# Mutations in a nanobody directed at an ankyrin repeat domain-containing protein

The target is an ankyrin repeat domain-containing protein from Actinomycetota, possibly a single domain of it: MSASDQLSLTLGPCFAVAVEDRFSPGLTGRTDRDYLSPPQPRDDALTLAALLLDSGADLDGDGPWQRALAGGRRTVRLVETDD

The starting nanobody, numbered sequentially and not by an antibody scheme, is: QVQLVESGGGLVQPGGSLRLSCAASGFTFDDDDVGLMGWFRQAPGQGLEAVAAILRAVDRAYYADSVKGRFTISRDNSKNTLYLQMNSLRAEDTAVYYCAAQEDFFSMPPEDYDYWGQGTLVTVSS

All structures and binding outcomes described here are predictions of a model, not measurements.

1. The first step applies D32N/Y62R/F106Q to the starting nanobody, one mutation in each of CDR1, CDR2 and CDR3. The model cannot place this parent reliably on the target, so the old residues have no assignable contacts. The combination is predicted to diminish binding. The variant's placement is also uncertain, leaving no structural explanation, and the mutations are dropped.

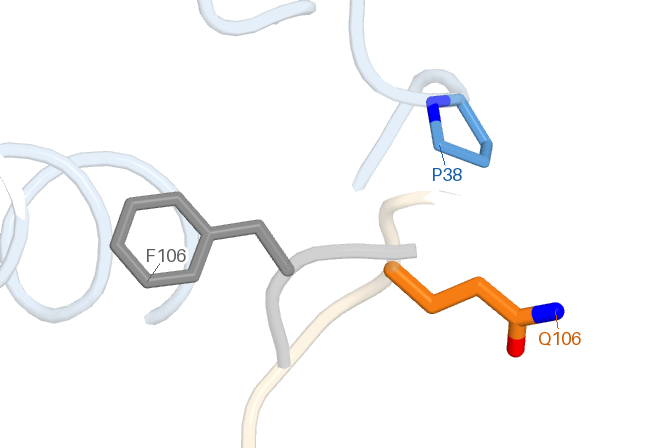
F106Q near target P38, with the old binder laid onto the new pose, the old side chain in gray, the new one in orange and the target in blue. The close-ups each come from a single predicted structure, whose polar contacts are dashed; the text goes by what most predictions agree on, which may be fewer bonds.

2. V34I/F105A/F106M enlarges an aliphatic residue in CDR1 and replaces adjacent aromatic rings in CDR3, again with the parent's contacts unknown. By the model, this variant is more likely to bind, and it becomes the parent. A defined pose emerges: binder I34 rests against target V19, Y35 and L52, binder M106 lies on target Y35 and S37, and binder A105 grazes Y35. A better hydrophobic fit around the target tyrosine is a plausible reason, although no single mutation can take the credit.

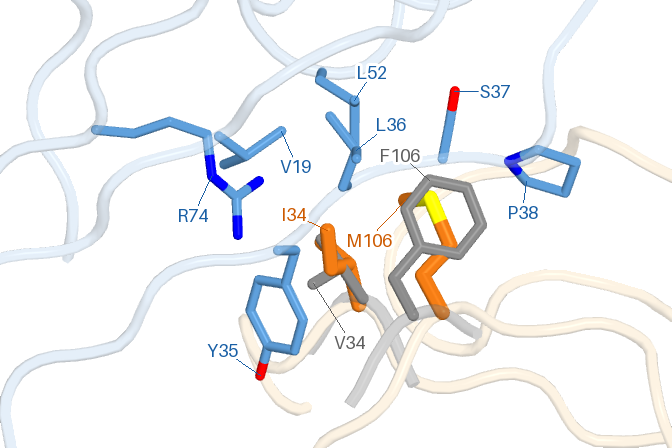
F106M and V34I with target V19, Y35, L36, S37, P38, L52 and R74.

3. D33I replaces a CDR1 aspartate that forms salt bridges with target R30 and R33. Predicted binding stays about the same, and the parent is kept. The isoleucine leans on target R33, while binder I34 gains a backbone hydrogen bond to target Y35, and binder D104 and M106 meet target Y35 and L36, respectively. These additions may offset the lost charge pairing.

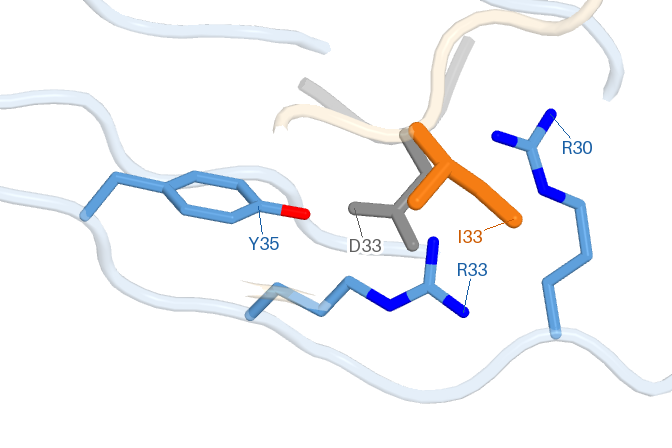
D33I with target R30, R33 and Y35.

4. A105G removes a CDR3 methyl group at a position that only brushes target Y35. The mutation is predicted to boost binding and is carried forward. Glycine makes the same marginal contact, but neighboring D104 now lies against target Y35 and hydrogen-bonds to it, and binder D32 gains a salt bridge with target R67. The benefit seems indirect: glycine may permit a loop conformation that presents its neighbors better.

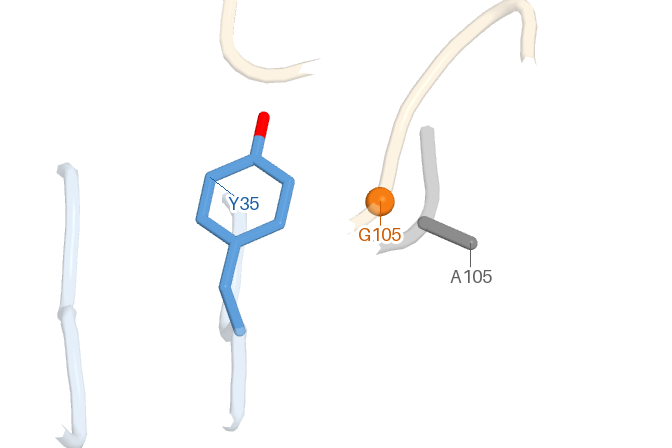
A105G beside target Y35.

5. R60W alters a CDR2 arginine that hydrogen-bonds to target Q40, T47 and the backbone of D44, and rests on L48. The model finds the variant less likely to bind, so arginine stays. Tryptophan contacts target L48 and L51 without those hydrogen bonds. Binder D32 also loses its salt bridge with target R67, and binder Y62 leaves target P38. The rigid indole may be too bulky to sit against this helix without disturbing other contacts.

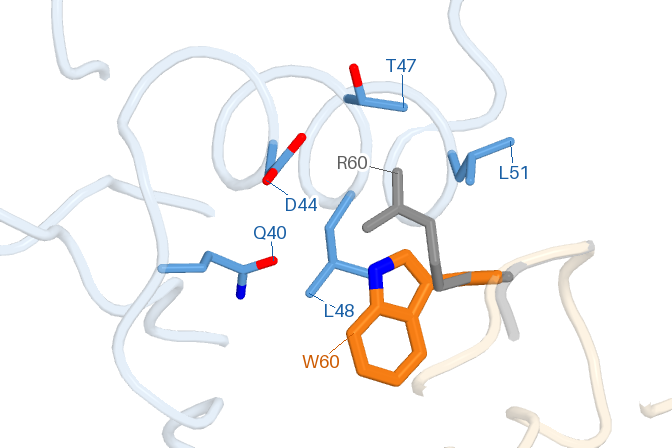
R60W with target Q40, D44, T47, L48 and L51.

6. D59G removes the side chain of a CDR2 aspartate in glancing contact with target L51. There is little change in predicted binding, and the mutation is not retained. Glycine has no persistent contact with the target, which suggests that the aspartate's light touch contributes little.

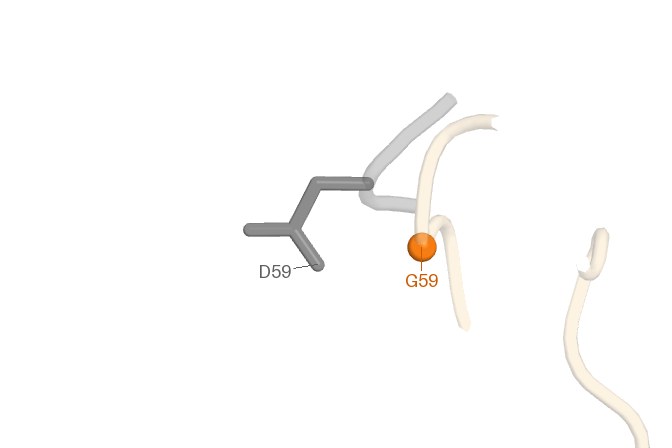
D59G, with no target residue close enough to be drawn.

7. I34F/R60M/M106N changes all three loops. In the parent, I34 contacts target Y35, L52 and R74; R60 engages target Q40, D44, T47 and L48; and M106 covers target Y35, L36 and S37. The combination is predicted to impair binding severely and is discarded. The model no longer settles on a reliable pose. Crowding by phenylalanine, a polar amide on a largely hydrophobic patch, or the change at position 60 could each contribute, and this step cannot separate them.

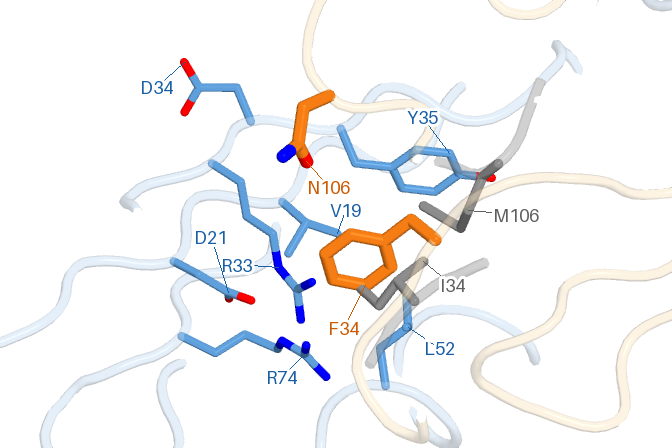
I34F and M106N with target V19, D21, R33, D34, Y35, L52 and R74.

8. M106Y puts an aromatic ring in place of the CDR3 methionine lying across target Y35, L36 and S37. Tyrosine is predicted to diminish binding, and methionine is kept. The pose shifts, leaving the ring only skimming target D32, R33, D34 and L36. Binder D32 trades target R67 for R33 and binder L55 reaches target Y35, but binder D33 loses target R30 and binder I34 loses target L52. A flexible methionine probably follows this surface in a way that a ring cannot.

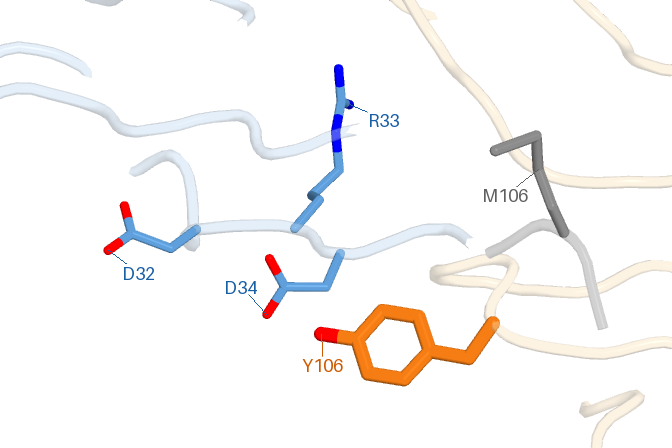
M106Y near target D32, R33 and D34, with the old binder laid onto the new pose.

9. Y62T shortens the CDR2 residue whose ring sits on target P38. This variant is less likely to bind, by the model, and is set aside. The nanobody adopts a different pose, with threonine against target T47 and L51. Aromatic rings pair well with proline rings, so the tyrosine may help fix the orientation of the whole binder.

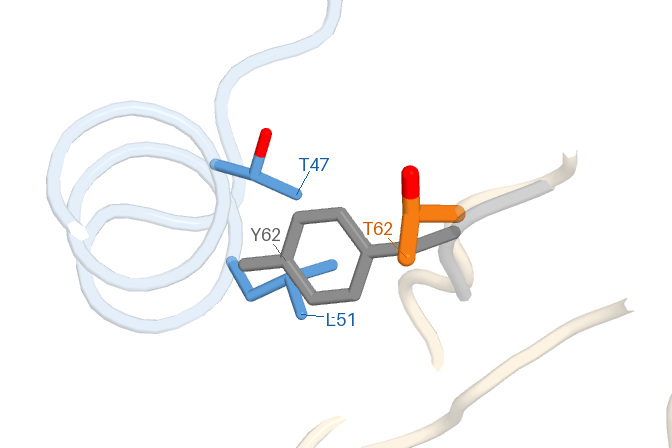
Y62T near target T47 and L51, with the old binder laid onto the new pose.

10. D104F replaces the CDR3 aspartate that touches target Y35 and hydrogen-bonds to it. The mutation is predicted to improve binding greatly, and the variant becomes the parent. Phenylalanine lies against target R33 and Y35, and binder D30 gains close contact with target R30, although the salt bridge from binder D32 to target R67 disappears. A phenyl ring can interact favorably with both arginine and tyrosine and is easier to withdraw from water than a carboxylate, which probably outweighs the lost polar interactions.

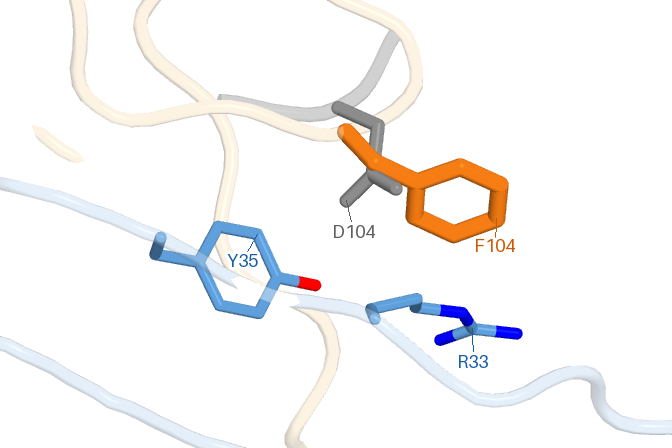
D104F with target R33 and Y35.

11. I34M substitutes an unbranched chain for the CDR1 isoleucine nestled among target V19, Y35, L52 and R74. The model makes this variant far less likely to bind, and isoleucine remains. Methionine keeps only target Y35 and L52. Nearby, binder D30 loses its packing and salt bridge with target R30, and binder D32 comes away from target L69. Hydrophobicity alone appears insufficient: the branched shape may both fill the site and hold CDR1 in position.

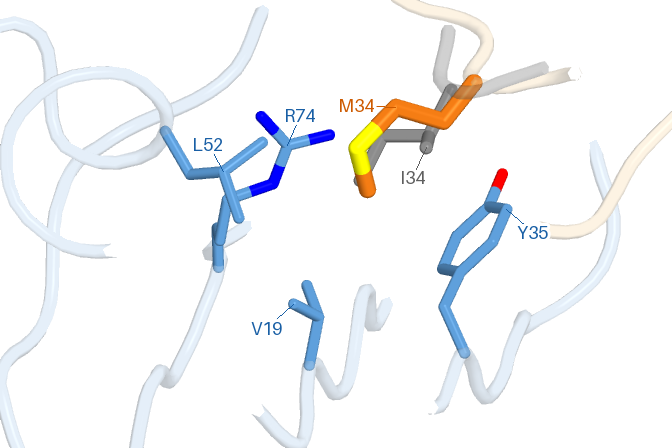
I34M with target V19, Y35, L52 and R74.

12. F29Y/R60V/D112S combines mutations at F29 in CDR1 and D112 in CDR3, neither in lasting contact with the target, with replacement of the arginine that engages target Q40, D44, T47 and L48. Predicted binding is essentially unchanged, and the parent stands. Binder Y29 and S112 stay off the interface, while valine retains only the contact with target L48. The arginine's hydrogen bonds may be dispensable, though the accompanying mutations could mask a cost.

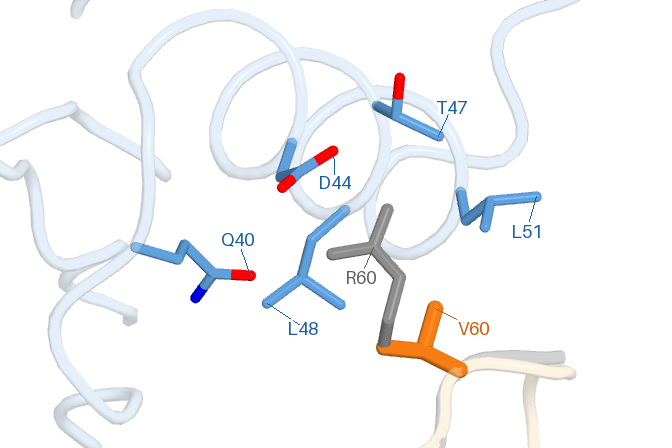
R60V with target Q40, D44, T47, L48 and L51.

13. G105R places a long, positive side chain where the CDR3 glycine grazes target Y35. It is predicted to diminish binding sharply and is rejected. Arginine itself scarcely reaches Y35, and the contact changes appear in CDR1. Binder D33 exchanges its salt bridges with target R30 and R33 for a hydrogen bond to Y35, while binder D30 stops packing against target R30 and pairs with target R33. Added bulk, lost backbone freedom or positive charge near the target's arginines may disturb the fit.

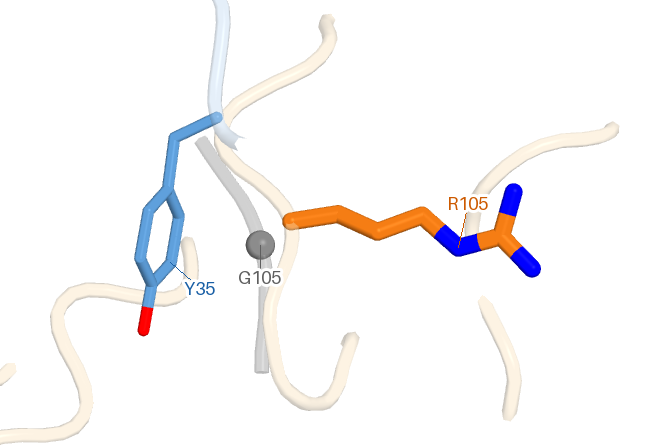
G105R beside target Y35.

14. L55I/D59G/M108F alters CDR2 residues that lightly touch target L48 and L51, respectively, and a CDR3 methionine that rests on target P38. Together they are predicted to impair binding, and none is kept. Isoleucine meets target L48 more fully, glycine makes no stable contact, and phenylalanine stays on target P38, so the contacts do not explain the decline. The neutrality of D59G on an earlier parent points tentatively to L55I or M108F.

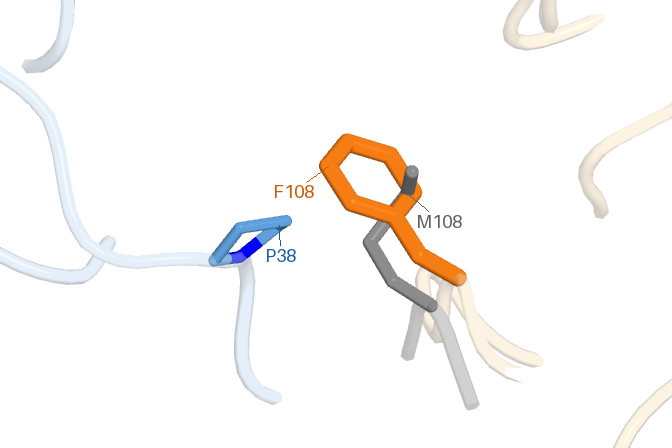
M108F beside target P38.

15. Y113F removes the hydroxyl from a CDR3 tyrosine with no sustained target contact. The variant is about as likely to bind as the parent, by the model, and is not adopted. Phenylalanine likewise stays clear of the target. Binder Y62 loses a hydrogen bond to target Q40, which apparently matters little.

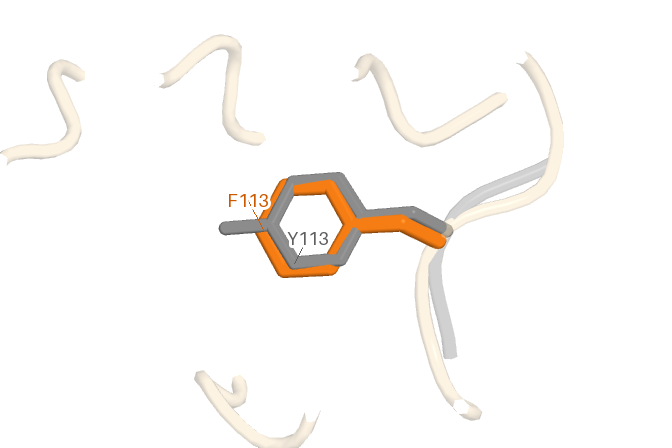
Y113F, with no target residue near enough to be shown.

16. R60V, now on its own, replaces the arginine that hydrogen-bonds to target Q40, T47 and the D44 backbone and lies against L48. Predicted binding holds level, and the parent keeps arginine. Valine preserves the contact with target L48, while the arginine's hydrogen bonds vanish, as does that from binder Y62 to target Q40. Such bonds may gain little over bonds to water. The penalty for tryptophan in step 5 therefore more likely reflects size or shape than lost hydrogen bonding.

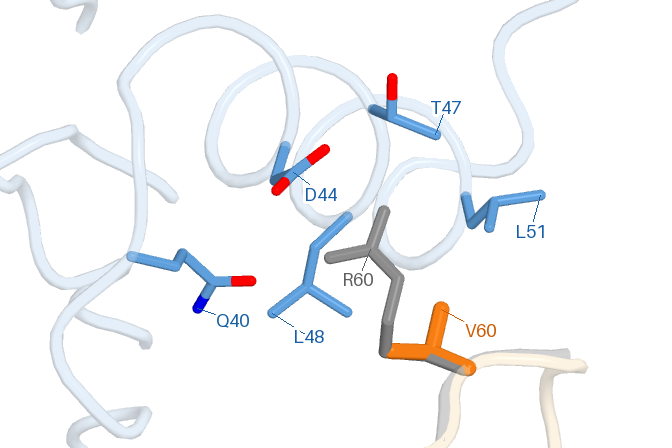
R60V among target Q40, D44, T47, L48 and L51.

17. D59G/R60P/S107T changes the same arginine along with D59, which brushes target L51, and S107 in CDR3, which brushes target L36. The model predicts that these mutations greatly impair binding, and the parent is retained. No dependable pose remains from which to read contacts. Since glycine at 59 and valine at 60 are each tolerated, distortion of CDR2 by proline is a reasonable suspicion, but S107T or the combination could also be responsible.

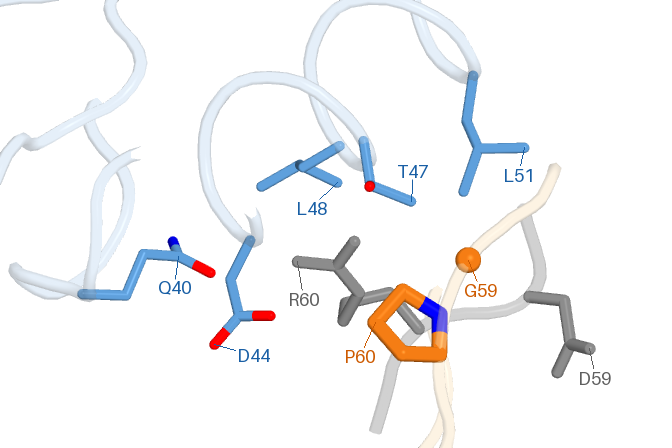
R60P and D59G with target Q40, D44, T47, L48 and L51.

18. P109R replaces a CDR3 proline that has no regular contact with the target. The effect on predicted binding is negligible, and proline stays. Arginine finds no partner on the target either. Binder M108 leaves target P38 as binder Y62 settles against target Q40, changes that may be minor or may cancel.

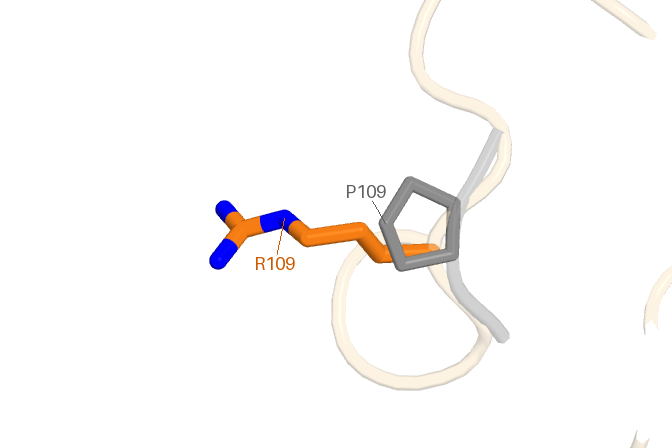
P109R, with no target residue within drawing range.

19. D31P introduces proline into CDR1 in place of an aspartate that does not consistently touch the target. It leaves predicted binding much as it was and is not carried forward. Proline also stays off the target, while neighboring D32 switches its salt bridge from target R30 to R67. The acidic loop seems able to use alternative arginines at little cost.

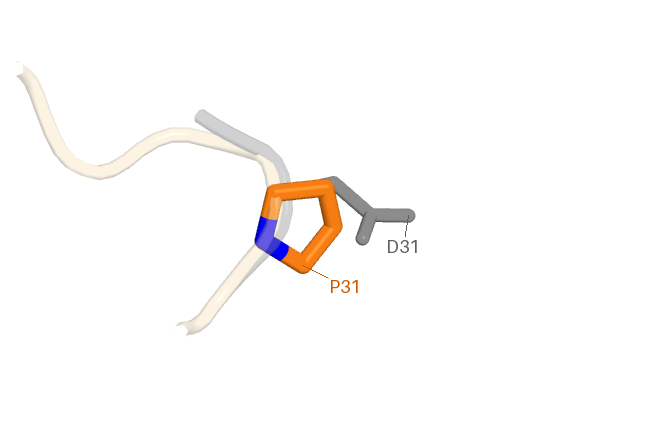
D31P, with no target residue close enough to appear.

The best design overall is the parent established in step 10. It carries V34I/D104F/F105G/F106M, has a confidently modelled interface, and is predicted to be far more likely to bind than the starting nanobody.

Its sequence is: QVQLVESGGGLVQPGGSLRLSCAASGFTFDDDDIGLMGWFRQAPGQGLEAVAAILRAVDRAYYADSVKGRFTISRDNSKNTLYLQMNSLRAEDTAVYYCAAQEFGMSMPPEDYDYWGQGTLVTVSS

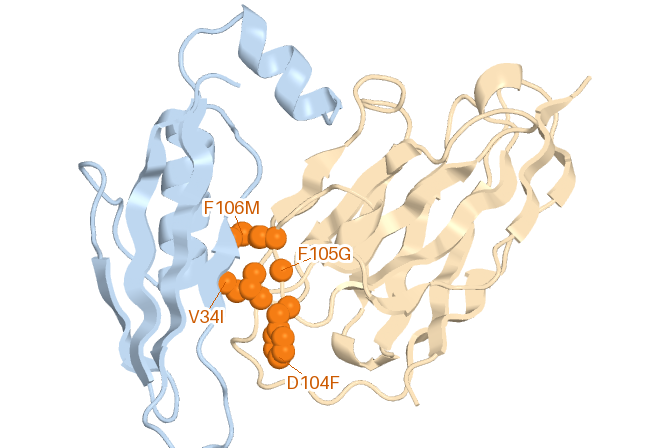
The whole final complex, with the target in pale blue, the binder in pale orange and the side chains that differ from the start as orange spheres.

The predictions favor a closely fitted hydrophobic cluster around target Y35. On the binder, this means a branched isoleucine at 34 against target V19, Y35, L52 and R74, a phenylalanine at 104 against target R33 and Y35, and a flexible methionine at 106 across target Y35, L36, S37 and L52. Glycine is preferred at 105, probably for the loop shape it allows.

Around this center, the modelled binder's D30, D32 and D33 complement target R30 and R33, although individual salt bridges can be exchanged or lost. Binder Y62 and M108 cover target P38, with tyrosine favored over a small polar residue at 62, and binder V58 meets target L51 and L52. Position 60 rests on target L48, where arginine and valine serve about equally. Binder positions 31, 59, 109 and 113 tolerate the single mutations tried.

The predictions argue most strongly against methionine at 34 and arginine at 105, and also against tryptophan at 60, threonine at 62 and tyrosine at 106. I34F/R60M/M106N and D59G/R60P/S107T are strongly disfavored as combinations. In the model, a larger hydrophobic side chain is no general remedy: an added ring helps at 104 but hinders at 60 and 106.